# Reading mutations in a nanobody against MsrA

The target is peptide methionine sulfoxide reductase MsrA: MEKATFAAGCFWGVEEAFYDEPGVIATRVGYTGGTLENPTYQQVCSGTTGHAEAVEVTFEPARISYEQLLKIFWQSHDPTQLDRQGPDVGSQYRSAIFYHTDEQRVLAEASREALDLSGRYQRSVVTEVAPAATFWQAEEYHQKYHKKNGGGCGF

The starting nanobody, numbered sequentially rather than by an antibody scheme, is: EVQLVESGGGLVQAGGSLRLSCAASGFAFKRSWMDWYRQAPGKQRVVVASISRFGFTNYSNSVKGRFTISRDNAKNTVYLQMNSLKPEDTAVYYCAADPLLSLVPGAYLYWGQGTQVTVSS

A model of the two together, with the target as the first chain:
């Protein structure tokens, strides 16, 4: 099994995009990419920690590839919005891919370039591609929030 | 076999509205990125609206604010609501599916046969 880490705005909706995909074994939401250790939701919401709201996906590569996970990621948000996602403003809502291997980095950068060249967007893709760092799991009530509360994609 | 069937085109006066439909079959529609393209006489086919499997949309600058793309996964249908139509919107409109998410327009897309939209002044 392997791990992939993505940020694309509010992590409730992002987790829902991955949770039921065949080959995805587990998801968790949390904070990563910043400097504060053991961050709380409120601390991250200040916008001063450098952390992004992120989803860590555990997957079976034989059943779902990293490239297929990238396709889900790109479809789950608008990757042209700098330090925001729709109404959610702040660097914690940024579009980012946190790679766990050099192969993941190469694939992430290639897919970003291909999307940027696709002509589908009138603005540049601004997604950060950065090495994975410590993933700080968010409070239990954030985990699988839409599934527990009956929300669908995009609520 | 993949099929995309456009309907709803026609002749309309400037300032008018049309709604295009595209009925899809033969692939996992609800997991596919869907596009509307148009081709004006003597021009290249260009994307005008896109919708992801999760409903995120994007528009070319020439149609933003006037056109709305939407999808109904229960009916395997994608729509293009076209308001405030202008003569320069005159084109054949094509539905396209990108189930492999090629990210290169036209590279690995499936195409409908197109529907004519003509906007008179």
């Amino acid at each position: 099994m392997e791990k992939a880490t993505f940020a694309a705005g509010c992590f409730w909706g992002v987790e829902e995009a991955f949770y039921d995909e065949p080959g995805v074994i587990a998801t968790r939401v949390g904070y990563t990419g910043g400097t504060l250790e053991n961050p709380t939701y409120q601390q991250v919401c200040s916008g001063t920690t450098g952390h992004a709201e992120a989803v860590e996906v555990t997957f079976e590569p034989a059943r779902i590839s990293y490239e297929q996970l990238l396709k889900i990621f790109w479809q789950s948000h608008d990757p042209t919005q700098l330090d925001r996602q729709g109404p959610d403003v702040g660097s914690q809502y940024r579009s980012a891919i946190f790679y766990h291997t050099d192969e993941q980095r190469v694939l992430a950068e290639a897919s970003r370039e291909a999307l940027d060249l696709s002509g589908r967007y009138q603005r540049s893709v601004v997604t950060e591609v950065a090495p994975a760092a410590t993933f700080w799991q968010a409070e239990e009530y954030h985990q699988k929030y839409h599934k527990k509360n009956g929300g669908g994609c995009g609520f | 076999e993949v099929q995309l069937v456009e309907s709803g085109g026609g002749l309309v006066q400037a300032g008018g509205s049309l709604r295009l439909s595209c009925a899809a079959s033969g692939f996992a529609f609800k997991r596919s990125w869907m596009d509307w393209y148009r081709q004006a006489p003597g021009k290249q086919r260009v994307v005008v609206a896109s919708i992801s499997r999760f409903g995120f949309t994007n528009y070319s600058n020439s149609v933003k604010g006037r056109f709305t793309i939407s999808r109904d996964n229960a009916k395997n249908t994608v729509y293009l609501q076209m308001n405030s139509l202008k003569p320069e919107d005159t084109a054949v409109y094509y539905c396209a599916a990108d189930p492999l998410l090629s990210l290169v327009p036209g590279a690995y897309l499936y195409w409908g046969q197109g529907t004519q939209v003509t906007v008179s002044s």

All structures and binding outcomes here are computed predictions, not measurements.

## 1. D35F

The binder's D35, in CDR1, forms a salt bridge with target R120. Do you think D35F pushes predicted affinity up or down?

Down, by a large margin. The candidate cannot be placed reliably on the target, so its contacts are unknown. Phenylalanine probably leaves R120 short of a charge partner and adds bulk that is hard to fit. The starting design remains the current lead.

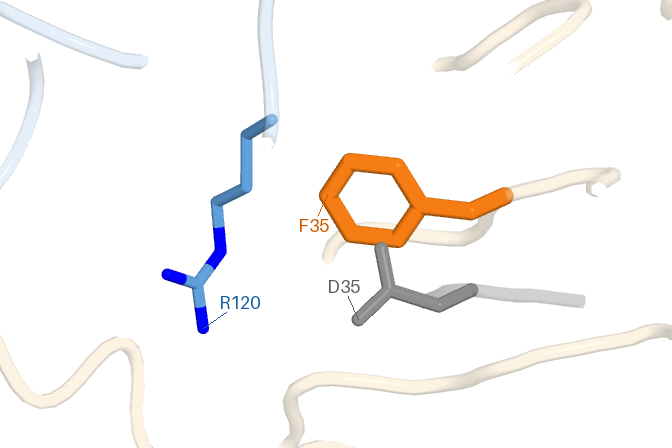
D35F beside target R120, with the old side chain gray, the new one orange and the target blue. These views use one predicted model apiece and draw its polar contacts as dashes; the description keeps to bonds found in a majority of the models.

## 2. S32M

S32, in the binder's CDR1, only grazes target Q75. Would dropping S32M mean missing a better predicted binder?

No, it is expected to bind about the same and is not kept. Methionine also just brushes Q75. Elsewhere, binder W33 gains contact with target W74 and binder P99 gains a backbone hydrogen bond to target K71, while binder L103 leaves target A114 and L115. These shifts may cancel out.

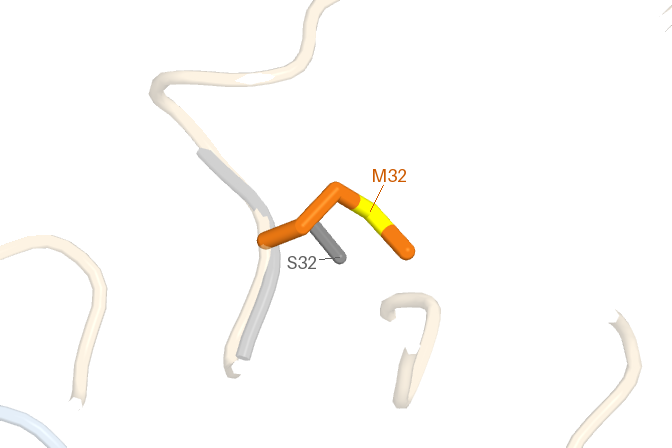
S32M, with no target residue near enough to draw.

## 3. Y59L

The binder's Y59, in CDR2, makes marginal contact with target Q122. Is modelled binding lower or higher after Y59L?

Neither; it is essentially the same, and the current lead stands. Leucine meets Q122 just as lightly, suggesting that the tyrosine's ring and hydroxyl add little to the interface.

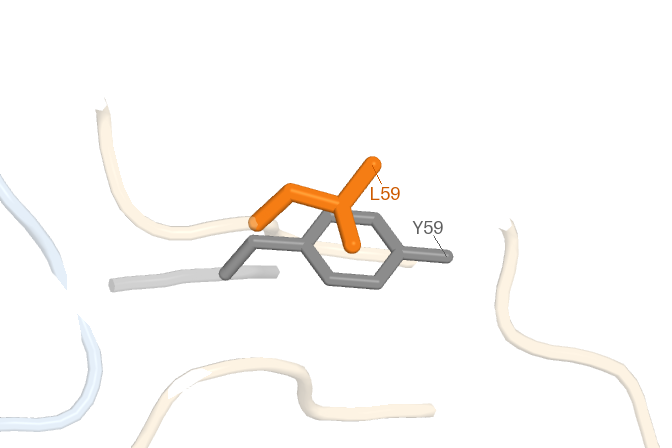
Y59L, with no target residue within drawing range.

## 4. F54Y/L101F/L103V

In CDR2, binder F54 nestles against target A17, I72, Q75 and S76. In CDR3, L101 lies against target K71 and Q75, and L103 against target S111, A114 and L115. Is predicted binding worse or better with F54Y/L101F/L103V?

Worse, so none is kept. No dependable binding arrangement emerges. The added hydroxyl at 54 or ring at 101 could cause crowding, or the shorter valine could leave a gap, but no single mutation can be blamed.

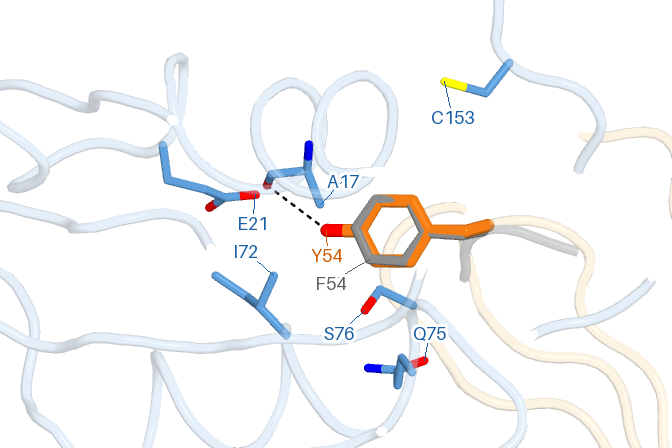
F54Y among target A17, E21, I72, Q75, S76 and C153.

## 5. R31K

Binder R31, in CDR1, forms a salt bridge with target E21. Does R31K do anything to computed binding at all?

Not really; it is neutral, and R31 stays. Lysine keeps the positive charge but loses the bridge and only skims target Q75. This particular ion pair seems dispensable, perhaps because binder R53 also pairs with E21.

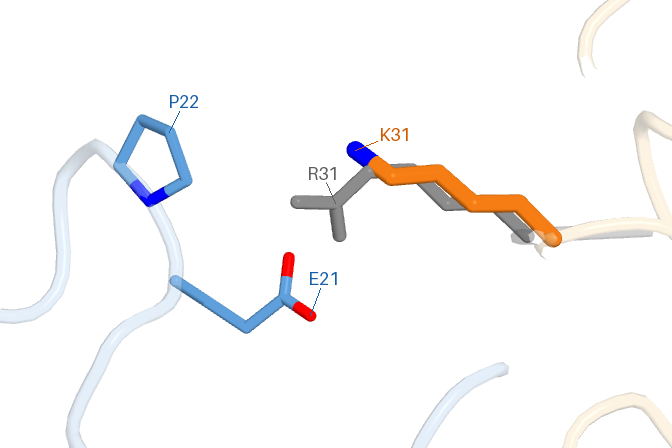
R31K near target E21 and P22.

## 6. P105S

The binder's P105, in CDR3, rests against target S118. Does P105S show enhanced predicted affinity over the current lead?

No, it is comparable and is not adopted. Serine rests against S118 too, so this contact apparently does not require proline's rigid ring.

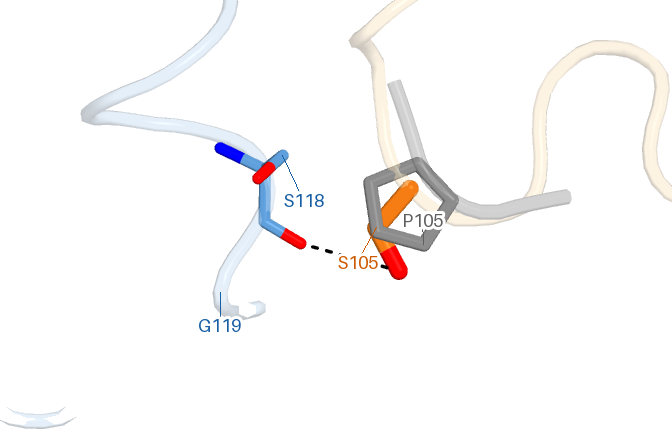
P105S next to target S118 and G119.

## 7. R53N

Binder R53, in CDR2, forms a salt bridge with target E21. It also lies against target Q75, to which its backbone makes a hydrogen bond. In your view, does R53N push modelled affinity up or down?

Far down, and arginine stays. The candidate's position on the target is too uncertain for contacts to be read. A short, neutral asparagine presumably cannot replace arginine's long, charged reach to E21.

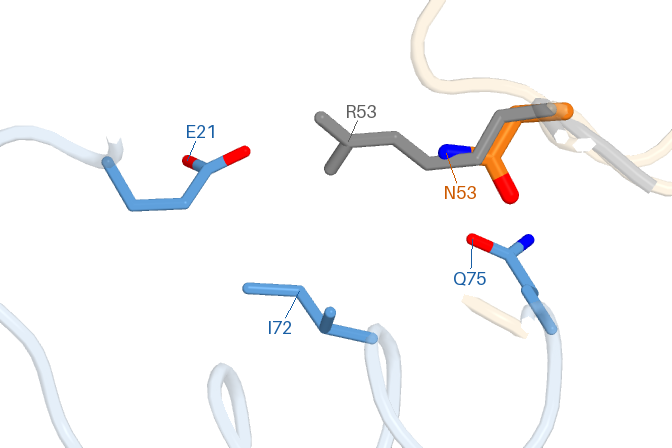
R53N with target E21, I72 and Q75.

## 8. S52T

S52, in the binder's CDR2, sits against target Q75 and hydrogen-bonds to its backbone. Would leaving out S52T mean missing a better predicted binder?

Yes; it is expected to bind better and becomes the current lead. Threonine keeps both interactions, so the contacts alone do not explain the gain. Its extra methyl group may tighten the fit or steady the hydroxyl.

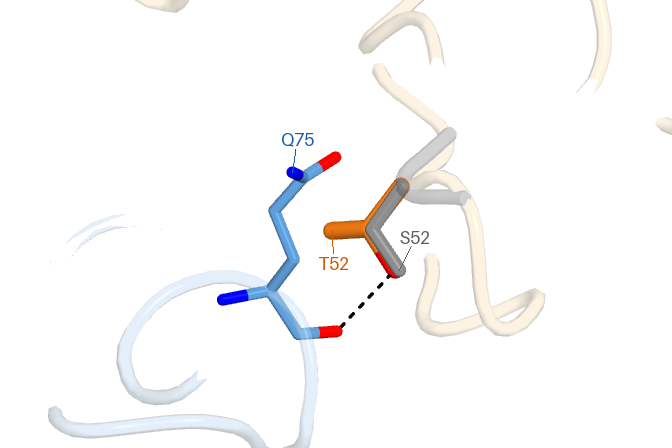
S52T beside target Q75.

## 9. R53N alongside T52

With T52 next door, binder R53 still pairs with target E21 and contacts target Q75. Is computed binding lower or higher after R53N in this setting?

Much lower, so the current lead stands. Asparagine keeps the backbone hydrogen bond to Q75 and adds one from its side chain, but the E21 bridge disappears. Binder N58 also loses its bond to the backbone of target R120. Both R53N candidates suggest that position 53 needs arginine's charge and length.

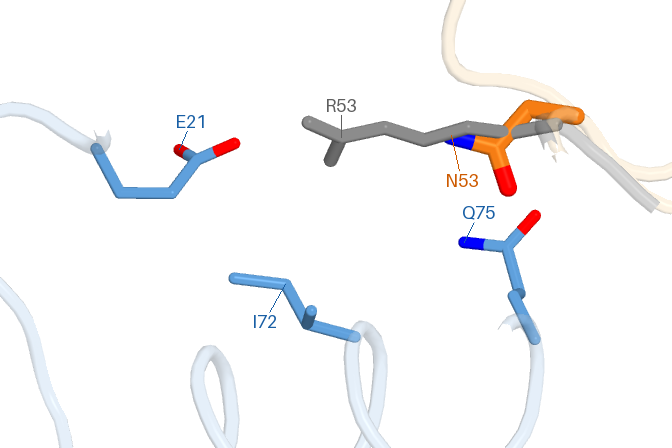
R53N in the T52 design, with target E21, I72 and Q75.

## 10. N58R

Binder N58, in CDR2, hydrogen-bonds to the backbone of target R120 and leans on target Y121. Is predicted binding worse or better with N58R?

Far worse, and it is discarded. Arginine keeps the Y121 contact and gains a salt bridge with target D78, but the backbone bond goes, and binder W33 loses touch with target L115. A long, positive side chain may fit poorly near target R120 and R123, outweighing the new ion pair.

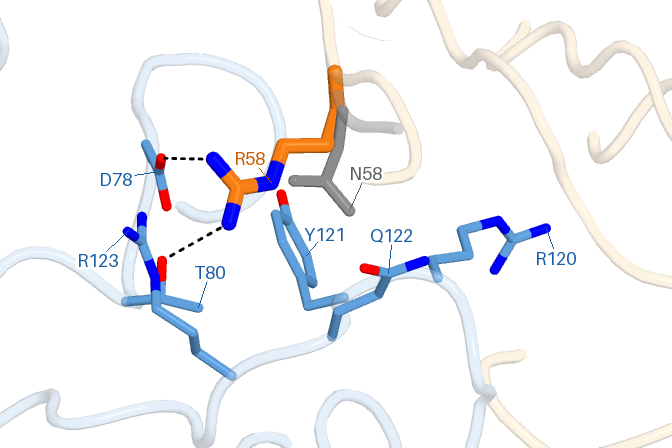
N58R among target D78, T80, R120, Y121, Q122 and R123.

## 11. S32N/G55L/F56Y

Binder S32 grazes target Q75 from CDR1. In CDR2, G55 has no consistent partner, while F56 lies against target S76 and H77. Does S32N/G55L/F56Y do anything to modelled binding?

Not really; the set is neutral and is not carried forward. N32 and L55 stay as uninvolved as their predecessors, while Y56 keeps the ring's contacts and hydrogen-bonds to the S76 backbone. Binder W33 gains a backbone hydrogen bond to Q75, but binder N58 loses its bond to target R120 and binder L103 leaves target L115. Gains and losses may balance.

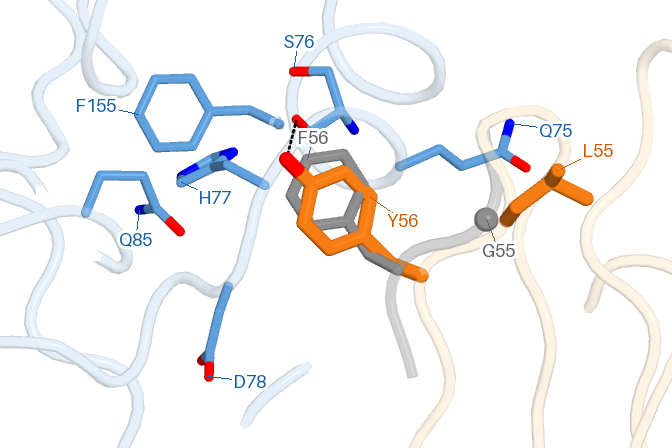
F56Y and G55L with target Q75, S76, H77, D78, Q85 and F155.

## 12. L103P

In the current lead, CDR3 residue L103 touches target A114 and L115. Does the L103P candidate show enhanced predicted affinity?

Yes, greatly enhanced, and it becomes the current lead. Proline sits against target E67 instead, and other contacts shift. Binder D98 gains a salt bridge with target K71, while binder L100 and L101 let go of that lysine. Binder W33 meets target W74, and binder S50 meets target R120, although binder N58 loses its bond there. Proline restricts the backbone, so it plausibly sets CDR3 in a shape that seats the whole binder better.

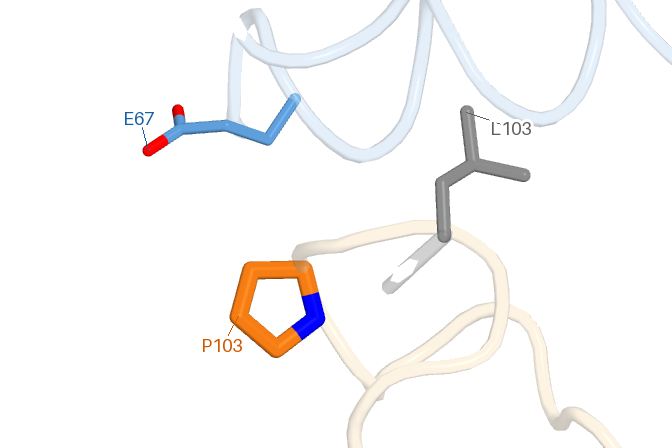
L103P near target E67, with the old binder overlaid on the new pose.

## 13. T52N

Binder T52, in CDR2, touches target Q75 and hydrogen-bonds to its backbone. Would you say T52N pushes computed affinity up or down?

Down, so threonine stays. Asparagine makes the same kinds of contact with Q75, but binder F56 loses target H77. The longer side chain may have to nudge CDR2 aside to make its bond.

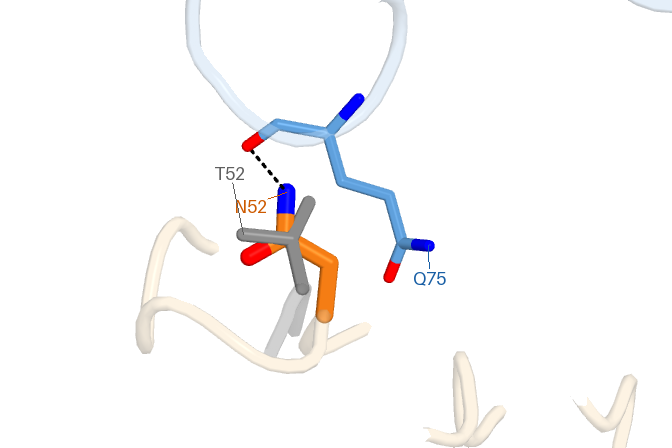
T52N beside target Q75.

## 14. S102T

The backbone of binder S102, in CDR3, hydrogen-bonds to target K71. Would passing over S102T mean missing a better predicted binder?

No, it is expected to bind about the same, and serine stays. Threonine keeps the backbone bond and adds a side-chain bond to K71. That bond may merely replace one with water, giving little net benefit.

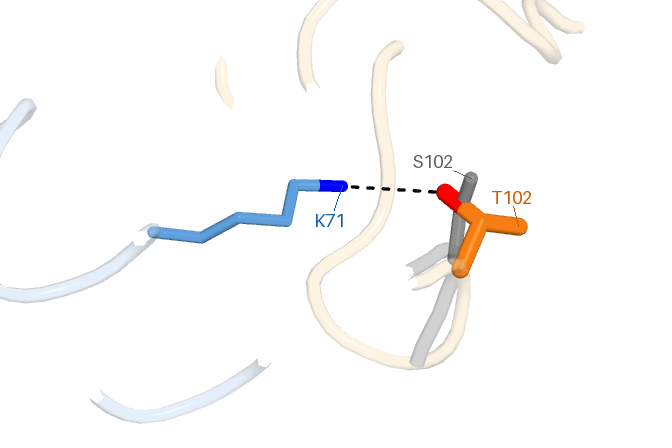
S102T beside target K71.

## 15. F56S

In the current lead, the ring of CDR2 residue F56 lies against target S76, H77 and F155. Is modelled binding lower or higher after F56S?

Lower, so phenylalanine stays. Serine makes no lasting contact with the target, and binder P103 loses target E67. A small, polar side chain probably cannot cover the surface that the ring buries.

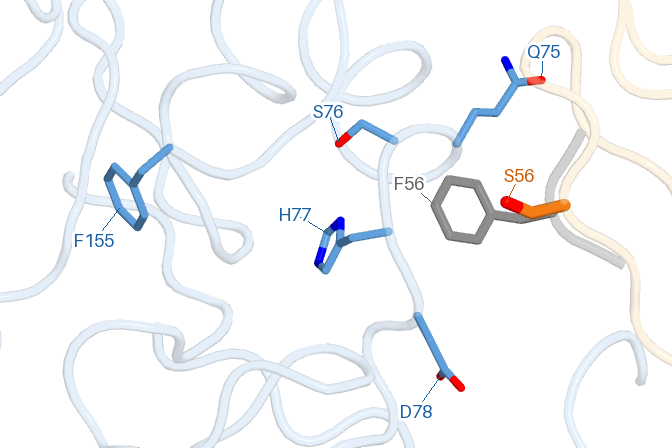
F56S with target Q75, S76, H77, D78 and F155.

## 16. N58S/D98E/L101S

Binder N58, in CDR2, now only leans on target Y121. In CDR3, D98 forms salt bridges with target K71 and R120 and rests against the latter, while L101 brushes target Q68. Is predicted binding worse or better with N58S/D98E/L101S?

Better, and all three are kept. S58 retains Y121 and restores the hydrogen bond to the R120 backbone. E98 keeps both bridges and now rests against K71, which also gains a side-chain bond from binder S102. S101 still only brushes Q68. The restored bond, glutamate's longer reach or the removal of an underused leucine could each help, but their effects cannot be separated.

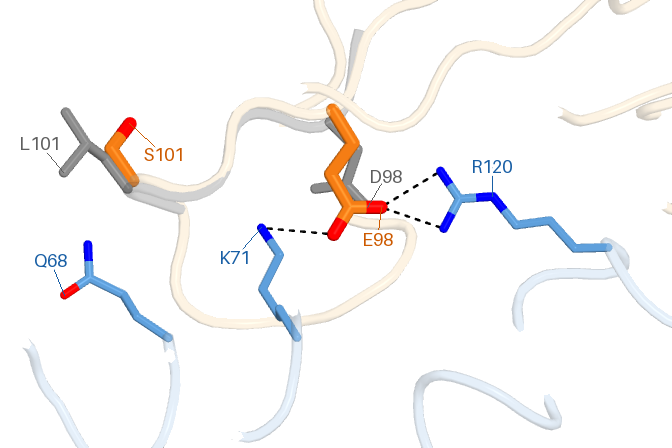
D98E and L101S with target Q68, K71 and R120.

## What MsrA wants from a binder

The best design carries S52T/N58S/D98E/L101S/L103P, has a confidently modelled interface and is predicted to bind far better than the start: EVQLVESGGGLVQAGGSLRLSCAASGFAFKRSWMDWYRQAPGKQRVVVASITRFGFTSYSNSVKGRFTISRDNAKNTVYLQMNSLKPEDTAVYYCAAEPLSSPVPGAYLYWGQGTQVTVSS

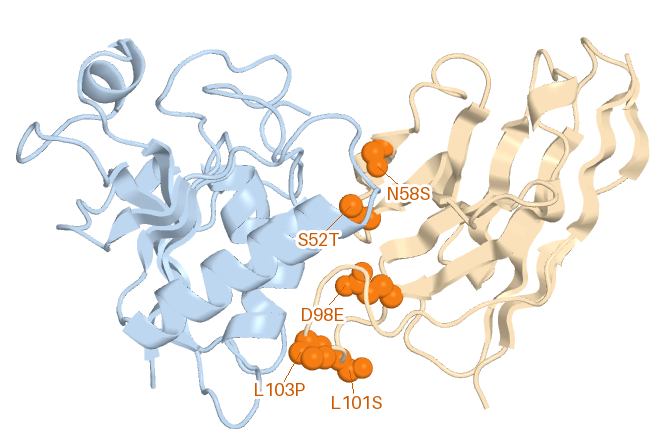
The final complex, with the target pale blue, the binder pale orange and the mutated side chains as orange spheres.

The predictions favor matched charges: acidic binder residues at 35 and 98 facing target R120, with 98 also reaching target K71, and arginine at 53 facing target E21.

They also favor aromatic cover around target Q75. Binder F56 lies over target S76 and H77, where tyrosine appears tolerable within a combination. Binder W33 spans target W74, Q75, L115, R120 and Y121, and binder F54 fits by target A17 and I72, though neither is tested alone.

Compact hydroxyl side chains seem to suit the target's backbone: threonine at binder position 52 and, less certainly, serine at 58. In CDR3, proline at 103 brings the largest predicted gain, probably through loop shape. Binder positions 31, 32, 59, 102 and 105 accept the mutations tried with little effect.

The predictions argue against a bulky, uncharged ring at 35, asparagine at 52 or 53, serine at 56, arginine at 58 and the F54Y/L101F/L103V combination. An added hydrogen bond or salt bridge does not by itself ensure better predicted binding, so check what else moves to make room for it.